# Mutations in a nanobody modelled against an ABM domain-containing protein

The target was an ABM domain-containing protein from Actinomycetes.

Target sequence: MFALVVRFDLQDAAKAEGFDRLVAETVAGITRHEPGTLVYATHTVEGEPLARVFYEVYRDRSAFEEHERQPHTKHFLSERDNYVSSARVEFLTPTAAKGLPADG

Starting nanobody (numbered sequentially along the chain): EVQLVESGGGLVQAGGSLRLSCAASGFSISGGFIYWYRQAPGKEREWVAAILGESFIFYADSVKGRFTISRDNSKNTVYLQMNSLKPEDTAVYYCNVLRADEGYEAADYWGQGTQVTVSS

The predicted pose of the binder on its target:
Amino acid sequence: MFALVVRFDLQDAAKAEGFDRLVAETVAGITRHEPGTLVYATHTVEGEPLARVFYEVYRDRSAFEEHERQPHTKHFLSERDNYVSSARVEFLTPTAAKGLPADG
Amino acid sequence: EVQLVESGGGLVQAGGSLRLSCAASGFSISGGFIYWYRQAPGKEREWVAAILGESFIFYADSVKGRFTISRDNSKNTVYLQMNSLKPEDTAVYYCNVLRADEGYEAADYWGQGTQVTVSS
Repeated sequence: MFALVVRFDLQDAAKAEGFDRLVAETVAGITRHEPGTLVYATHTVEGEPLARVFYEVYRDRSAFEEHERQPHTKHFLSERDNYVSSARVEFLTPTAAKGLPADG
Repeated sequence: EVQLVESGGGLVQAGGSLRLSCAASGFSISGGFIYWYRQAPGKEREWVAAILGESFIFYADSVKGRFTISRDNSKNTVYLQMNSLKPEDTAVYYCNVLRADEGYEAADYWGQGTQVTVSS
């Protein structure tokens, strides 16, 4: 499995609304086109109205690369700087889990 | 009443052209994610062209340079101009719109499809 978490800080409340619309459309595209994307979960953060956290799990690195090639992903990456003041990515290796596929 | 209605399909010889239309009613196509898909007999449905947001345009490699997607917001209509058609382009063509309404989810709208048949 290949996993990551992204923290976004958004520029202001109007930009946060625009970002959420962009993300809603993008997640719908992921759901339809990406059988190798096992989890794509977006979150608001309690007490931080301008923060969003995405948790993403891919079957393997090839599935992540396929996600990166999708038109909806390329569009998201090209547009997000209009909304985001900062982004921080943590790449993850799953260790113990409930709700994720296990090996073999 | 939300609808997408495709038209413009038909039978055409290889090397010919067709223009598909997808008329939307009950919602605006501006600002959403718009796709043309196709499905050949025995094959999985695949996208061939997309307009994402205002003007971010993508084509599948198999149609790049031959197909052109466009949108006329005043007519609430999407087009697919298909040139240099090949027998491999034979399929039912569907238009699809993903559009965020409220909250964190997008509405997903599909047309019924229009048949395109390219003879050799």

All structures and effects described here were predicted by computation, and none was tested by experiment.

## 1. Phenylalanine 58 to methionine

Phe58, in the nanobody's CDR2, rested against target Pro71 and Lys74. Its mutation to methionine was expected to enhance affinity, and the mutant became the running best. Met58 kept both contacts, although framework Tyr37 lost a hydrogen bond to target Arg32. A flexible nonpolar chain may have fitted this surface better than a rigid ring.

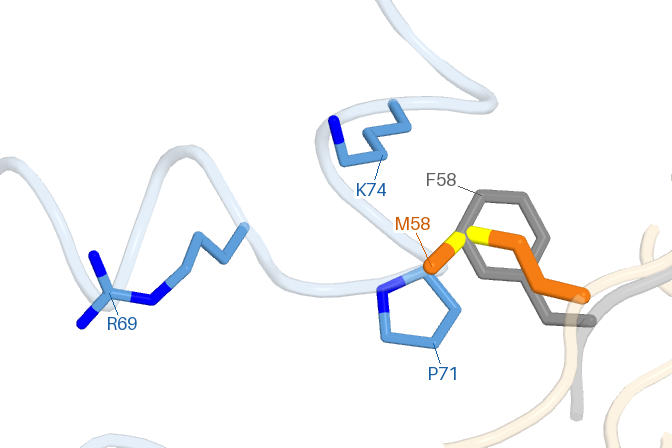
Phenylalanine 58 to methionine near target Pro71 and Lys74, with the old side chain gray, the new one orange and target residues blue. Each close-up shows one of several predicted models, with close polar atoms joined by dashes; the text counts only contacts that most of the models share.

## 2. Phenylalanine 33 to tyrosine

In CDR1, Phe33 lay against target Glu25, His72 and His75. The tyrosine mutant ranked lower and was set aside. Tyr33 retained these neighbours and added hydrogen bonds to Glu25 and His75, but nanobody Ala100 lost its backbone hydrogen bond to Glu25 as CDR3 contacts rearranged. The new bonds may not have repaid the cost of removing water from the hydroxyl.

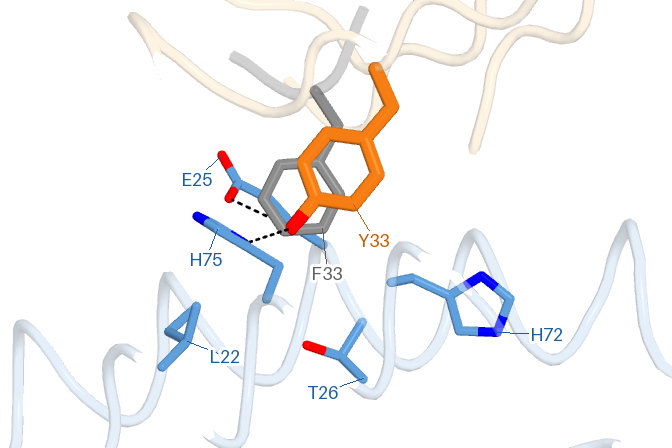
Phenylalanine 33 to tyrosine, with target Glu25, His72 and His75.

## 3. Leucine 52 to valine and phenylalanine 56 to asparagine

Both positions were in CDR2, where Leu52 touched target Pro71 and His75, and Phe56 touched Lys74 and His75. The pair gave a large predicted loss and was discarded. No reliable binding arrangement emerged. Shrinking both side chains probably removed nonpolar cover from His75, though their separate effects were unknown.

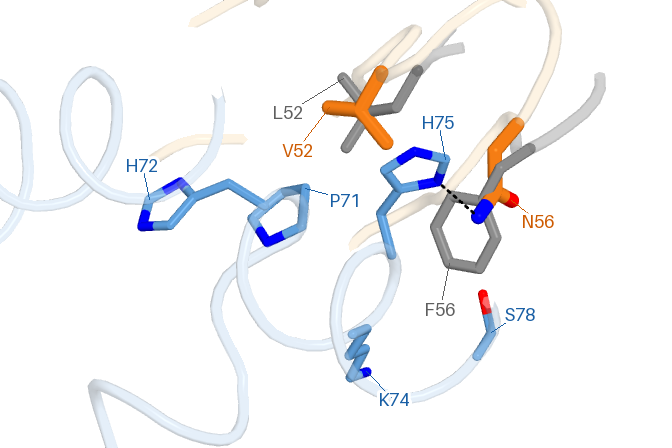
Leucine 52 to valine and phenylalanine 56 to asparagine, with target Pro71, Lys74 and His75.

## 4. Alanine 100 to leucine

Ala100, in CDR3, contacted target Arg21 and Glu25 and bonded to Glu25 through its backbone. Leucine left predicted affinity essentially unchanged, so alanine was retained. Leu100 met Ala24 and Glu25 without the backbone bond, while nanobody Tyr35 and Asn96 gained hydrogen bonds to target His72 and His33, respectively. Gains and losses apparently balanced.

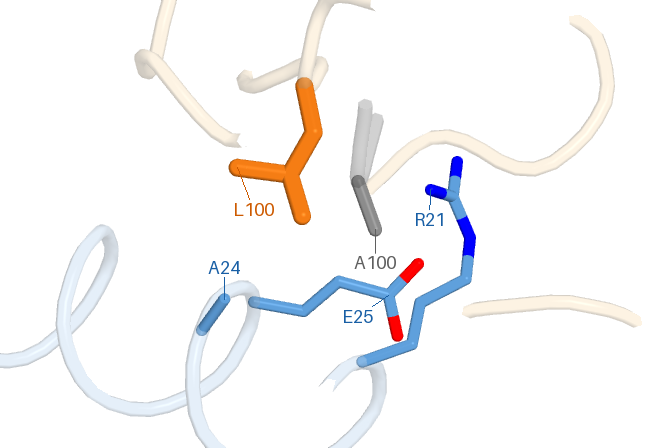
Alanine 100 to leucine, with target Arg21, Ala24 and Glu25.

## 5. Alanine 100 to glutamate

The same alanine, beside target Arg21 and Glu25, was mutated to glutamate. This was predicted to destabilize the complex severely, and the running best stood. Glu100 preserved the contacts and the backbone hydrogen bond. Since the bulk of leucine had been tolerated, the likelier cause was a negative charge placed next to Glu25.

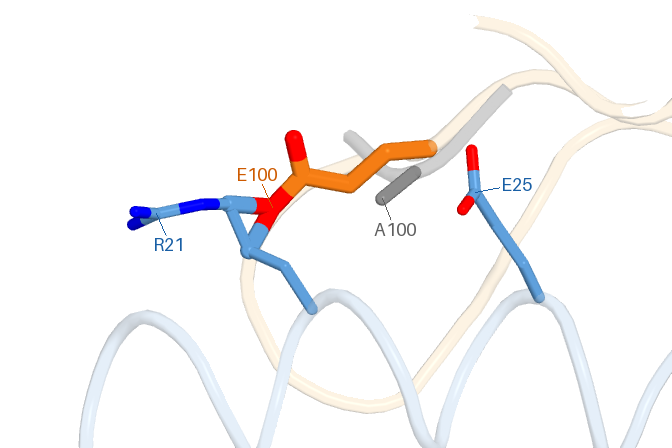
Alanine 100 to glutamate, with target Arg21 and Glu25.

## 6. Methionine 58 to valine and glutamate 102 to arginine

Met58 touched target Pro71 and Lys74, whereas Glu102 in CDR3 had no persistent partner on the target. Together the mutations were predicted to boost binding, and both entered the running best.

Val58 kept the same contacts, and Arg102 also stayed free of the target. The nanobody shifted, gaining hydrogen bonds from Tyr35 to target His72 and from Asn96 to target His33, while losing Ala100's backbone bond. Compact packing at position 58 or a more positive loop near target Glu25 could have helped, but neither mutation was tested alone.

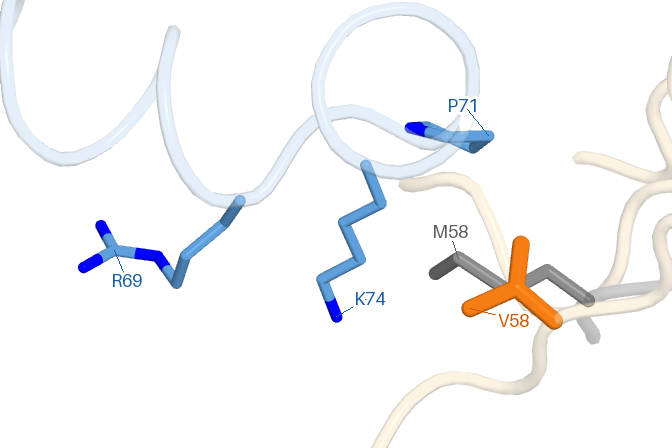
Methionine 58 to valine, with target Arg69, Pro71 and Lys74.

## 7. Leucine 52 to serine and aspartate 108 to isoleucine

Leu52 now nestled among target Pro71, His72 and His75, and Asp108 in CDR3 formed a salt bridge with target Arg32. The double mutant ranked far lower and was dropped. It could not be placed on the target with confidence. It had given up both a nonpolar contact and a charge pair, and either could have been responsible.

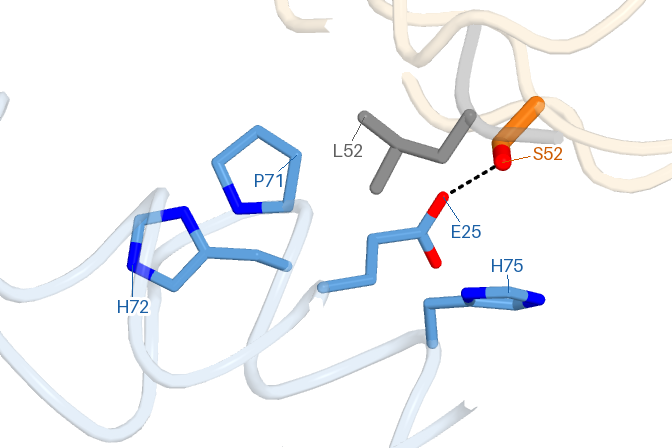
Leucine 52 to serine, with target Pro71, His72 and His75.

## 8. Alanine 50 to threonine and leucine 52 to tyrosine

Ala50 in CDR2 touched target Pro71, next to Leu52 and its contacts with Pro71, His72 and His75. These mutations were expected to reduce affinity sharply and were not kept.

Thr50 still met Pro71, but Tyr52 left Pro71 and His72, staying on His75 and hydrogen bonding to Glu25. The nanobody moved, bringing its Arg45 close to the like-charged target Arg32 and separating its Phe56 from target Ser78. The two larger residues may have crowded the site.

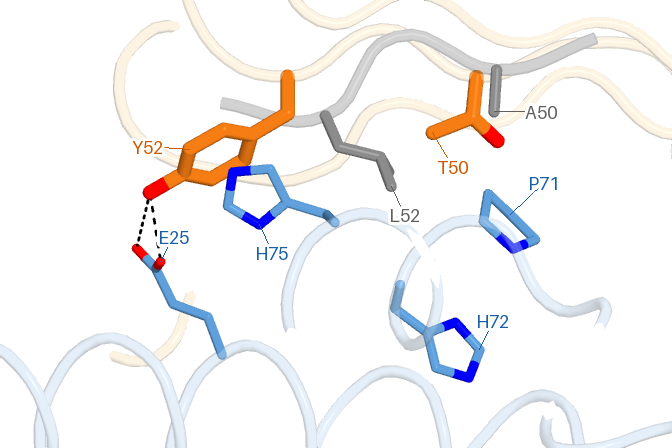
Alanine 50 to threonine and leucine 52 to tyrosine, with target Glu25, Pro71, His72 and His75.

## 9. Phenylalanine 33 to tyrosine and asparagine 96 to serine

Phe33 contacted target Glu25 and His72, while Asn96 in CDR3 hydrogen bonded to target His33. The result was a large predicted loss, leaving the running best in place. Tyr33 again bonded to Glu25 and His75, but Ser96 only grazed His33. Tyrosine alone had cost less in an earlier background, suggesting that serine's shorter reach added to the penalty.

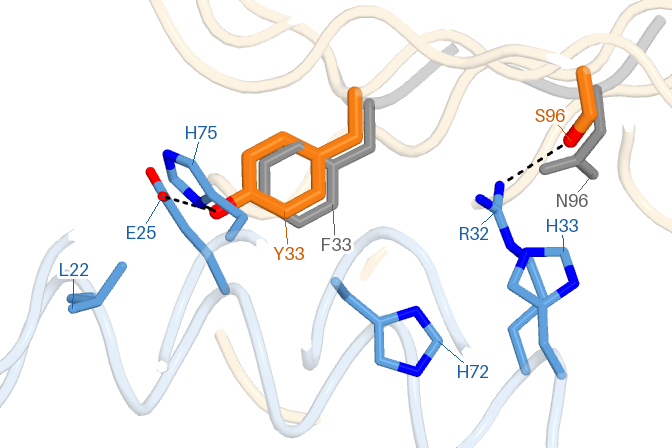
Phenylalanine 33 to tyrosine and asparagine 96 to serine, with target Glu25, His33, His72 and His75.

## 10. Phenylalanine 56 to tyrosine

Phe56 lay along a target helix, touching Lys74, His75 and Ser78. Tyrosine was predicted to diminish binding greatly and was not adopted. Tyr56 touched the same residues and gained no hydrogen bond. An unsatisfied hydroxyl was a possible cause, but the contacts did not explain the size of the effect.

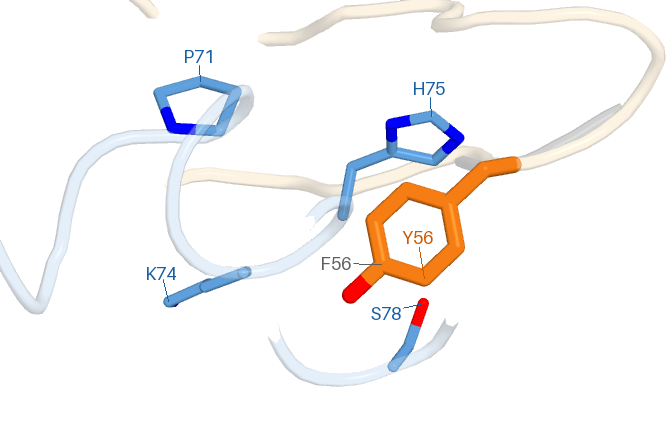
Phenylalanine 56 to tyrosine, with target Lys74, His75 and Ser78.

## 11. Arginine 102 to serine

Arg102 made no lasting contact with the target. The serine mutant ranked lower, so arginine stayed. Ser102 had no partner either, but nanobody Leu98 and Ala106 both lost touch with target Ala28. Arginine may therefore have acted indirectly, through the shape or charge of CDR3.

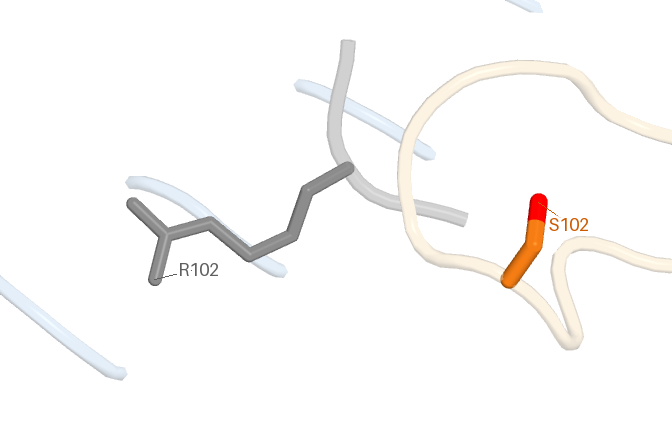
Arginine 102 to serine, with the earlier nanobody superimposed on the new pose and no target residue near enough to draw.

## 12. Phenylalanine 33 to lysine and tyrosine 35 to asparagine

In CDR1, Phe33 touched target Glu25 and His72, and Tyr35 lay against target His33 and Pro71 while hydrogen bonding to His72. Replacing both was predicted to destabilize the complex greatly, and the mutant was discarded. No dependable pose was found. Any attraction between lysine and Glu25 apparently failed to offset the removal of both rings.

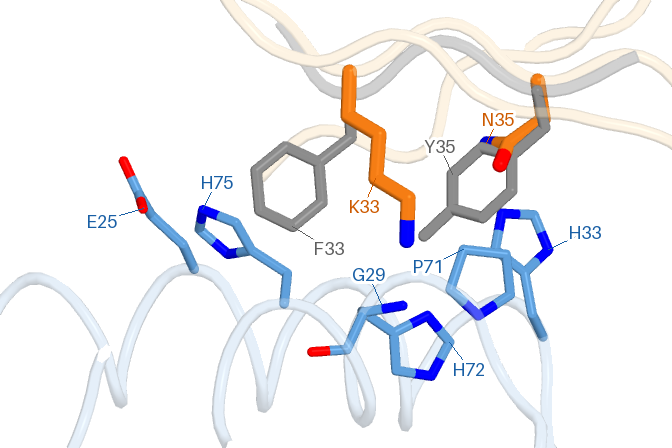
Phenylalanine 33 to lysine and tyrosine 35 to asparagine, overlaid on the earlier design's pose, with target Glu25, His33, Pro71 and His72.

## 13. Phenylalanine 33 to serine

Phe33, which bridged target Glu25 and His72, was mutated to serine. This was expected to reduce affinity, and phenylalanine was retained. Ser33 hydrogen bonded to Glu25, but the nanobody shifted: its Tyr35 lost target Pro71 and His72, and its Ala50 lost Pro71. New CDR3 contacts with target Asp20, Arg21 and Thr44 did not compensate. As with tyrosine, bonding to Glu25 seemed less useful than a plain nonpolar ring.

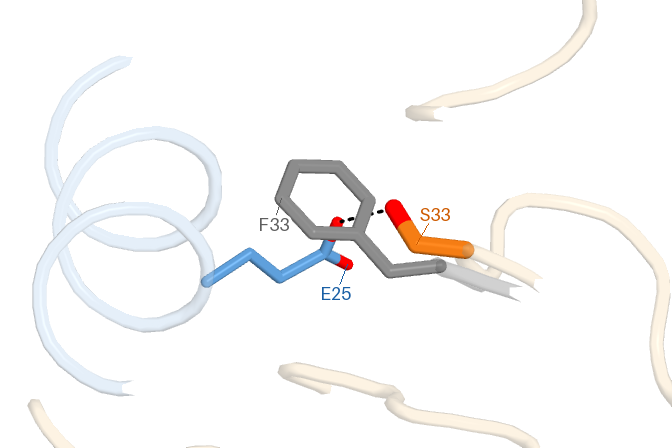
Phenylalanine 33 to serine beside target Glu25, with the earlier nanobody superimposed on the new pose.

## 14. Tyrosine 35 to asparagine and valine 58 to alanine

Tyr35 engaged target His33, Pro71 and His72, and Val58 touched Pro71 and Lys74. The mutant ranked far lower and was not carried forward. Its position on the target was uncertain, probably because both mutations stripped packing from Pro71. Both mutants containing Asn35 had behaved this way, although neither isolated its effect.

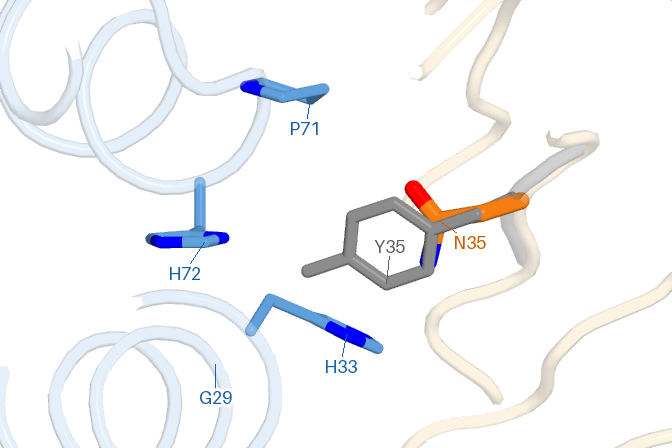
Tyrosine 35 to asparagine, overlaid on the earlier design's pose, with target His33, Pro71 and His72.

## 15. Glycine 103 to methionine

Gly103, in CDR3, only brushed target Ala24. Methionine gave a predicted loss and was set aside. The long side chain made no firmer contact with Ala24, and nanobody Ala106 parted from target Ala28. The loop may have needed glycine's backbone freedom.

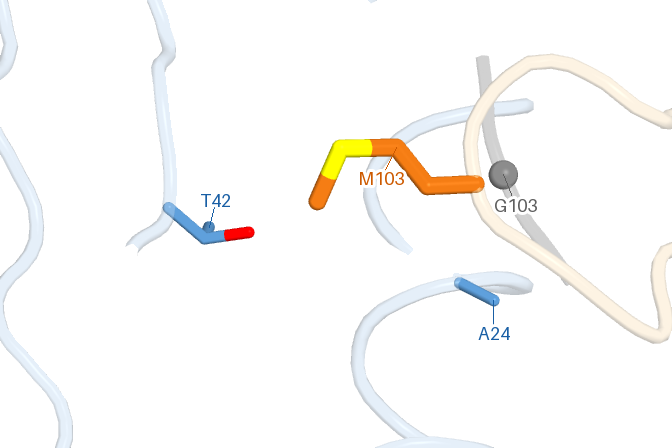
Glycine 103 to methionine, with target Ala24 and Thr42.

## 16. Glycine 32 to alanine

Gly32, in CDR1, had no steady interaction with the target. Alanine was predicted to stabilize the complex, and this mutant became the running best. Ala32 made no contact either, and nanobody Ala106 lost target Ala28, so the contacts did not account for the gain. Alanine may have restrained the backbone next to Phe33.

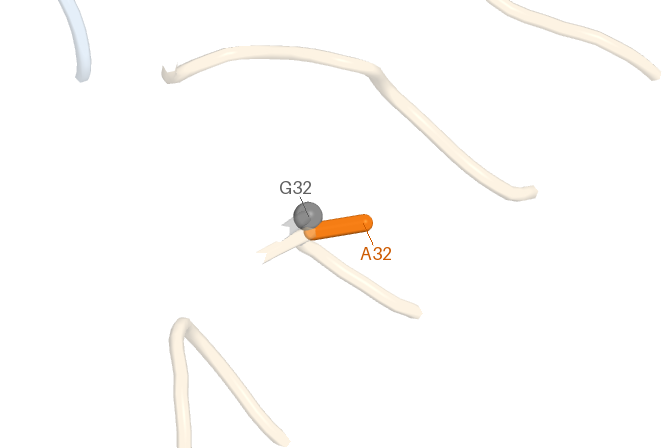
Glycine 32 to alanine, with no target residue near enough to draw.

## 17. Leucine 52 to phenylalanine and tyrosine 104 to histidine

Leu52 contacted target Pro71, His72 and His75, and Tyr104 in CDR3 leaned on target Val27. The pair was predicted to diminish binding sharply and was dropped. Phe52 kept leucine's partners, but His104 made no stable contact, and nanobody Phe33 and Phe56 lost target His72 and Ser78, respectively. Crowding by the new ring, loss of the Val27 contact, or both could have contributed.

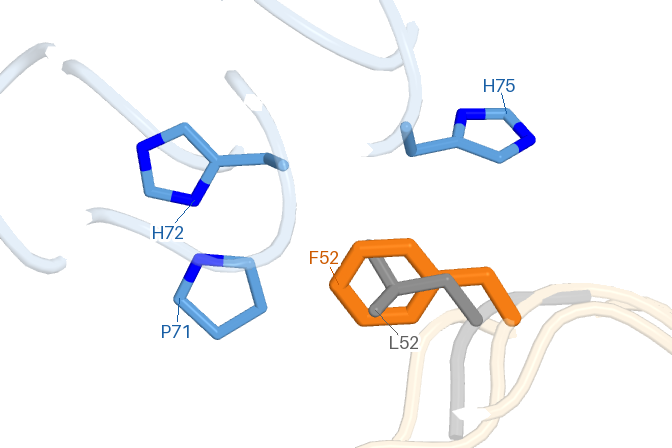
Leucine 52 to phenylalanine, with target Pro71, His72 and His75.

## 18. Tyrosine 35 to isoleucine

Tyr35 spanned target His33 and Pro71 and hydrogen bonded to His72. The isoleucine mutant ranked lower, and the running best was unchanged. Ile35 reached only Pro71, and nanobody Leu52 lost its contact with His72. A new hydrogen bond from framework Trp47 to the backbone of target Arg69 did not make up the difference. Tyrosine's length and hydroxyl both appeared useful here.

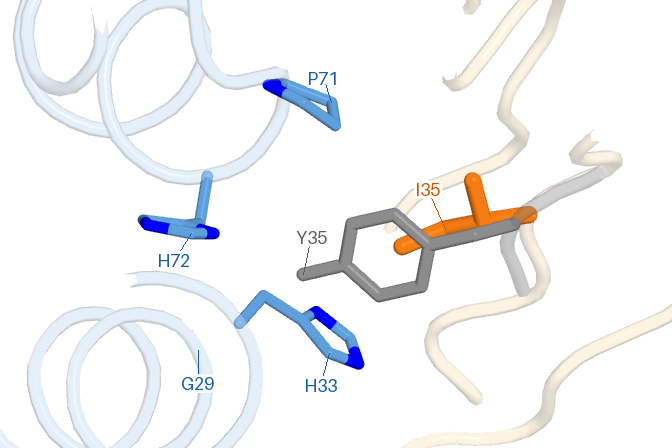
Tyrosine 35 to isoleucine, with target His33, Pro71 and His72.

## The final design and what the predictions favored

The best design overall was mutant 16, which combined glycine 32 to alanine, phenylalanine 58 to valine and glutamate 102 to arginine. It ranked far higher than the starting nanobody, and its interface was modelled with confidence.

Final nanobody: EVQLVESGGGLVQAGGSLRLSCAASGFSISGAFIYWYRQAPGKEREWVAAILGESFIVYADSVKGRFTISRDNSKNTVYLQMNSLKPEDTAVYYCNVLRADRGYEAADYWGQGTQVTVSS

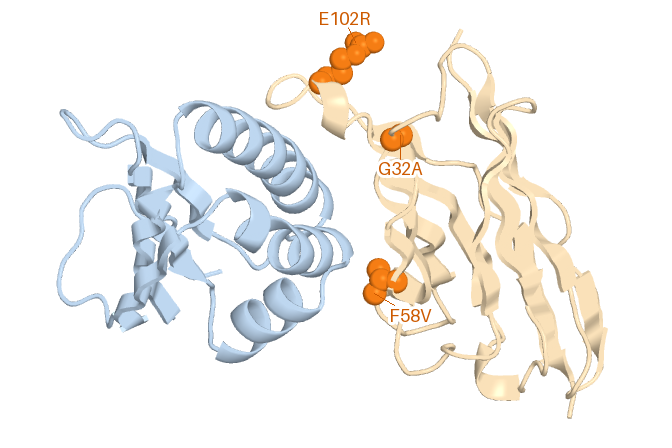
The whole final complex, with the target pale blue, the nanobody pale orange and side chains that differ from the start as orange spheres.

The predictions favored close nonpolar packing on the target helix bearing Pro71, His72, Lys74 and His75. Nanobody Trp47, Ala50, Leu52 and Val58 surrounded Pro71, and Phe56 covered Lys74, His75 and Ser78. A medium-sized nonpolar side chain suited position 58. Every mutant that replaced Leu52 ranked far lower, though each also carried a second mutation.

The choice of ring depended on position. Phenylalanine was preferred at nanobody positions 33 and 56, and tyrosine at 35, where it bonded to target His72. On the other target helix, His33 was hydrogen bonded by nanobody Tyr37 and Asn96, Arg32 paired with nanobody Asp108, and Val27 and Ala28 were covered by nanobody Tyr104 and Leu98. Away from direct contact, the predictions favored alanine over glycine at nanobody position 32, arginine over serine at 102 and glycine over methionine at 103.

They disfavored an acidic residue at position 100 beside target Glu25, added hydroxyls at 33 or 56, and paired mutations that thinned the packing around target Pro71 and His75. Hydrogen bonds from positions 33 or 52 to Glu25 never came with a predicted gain.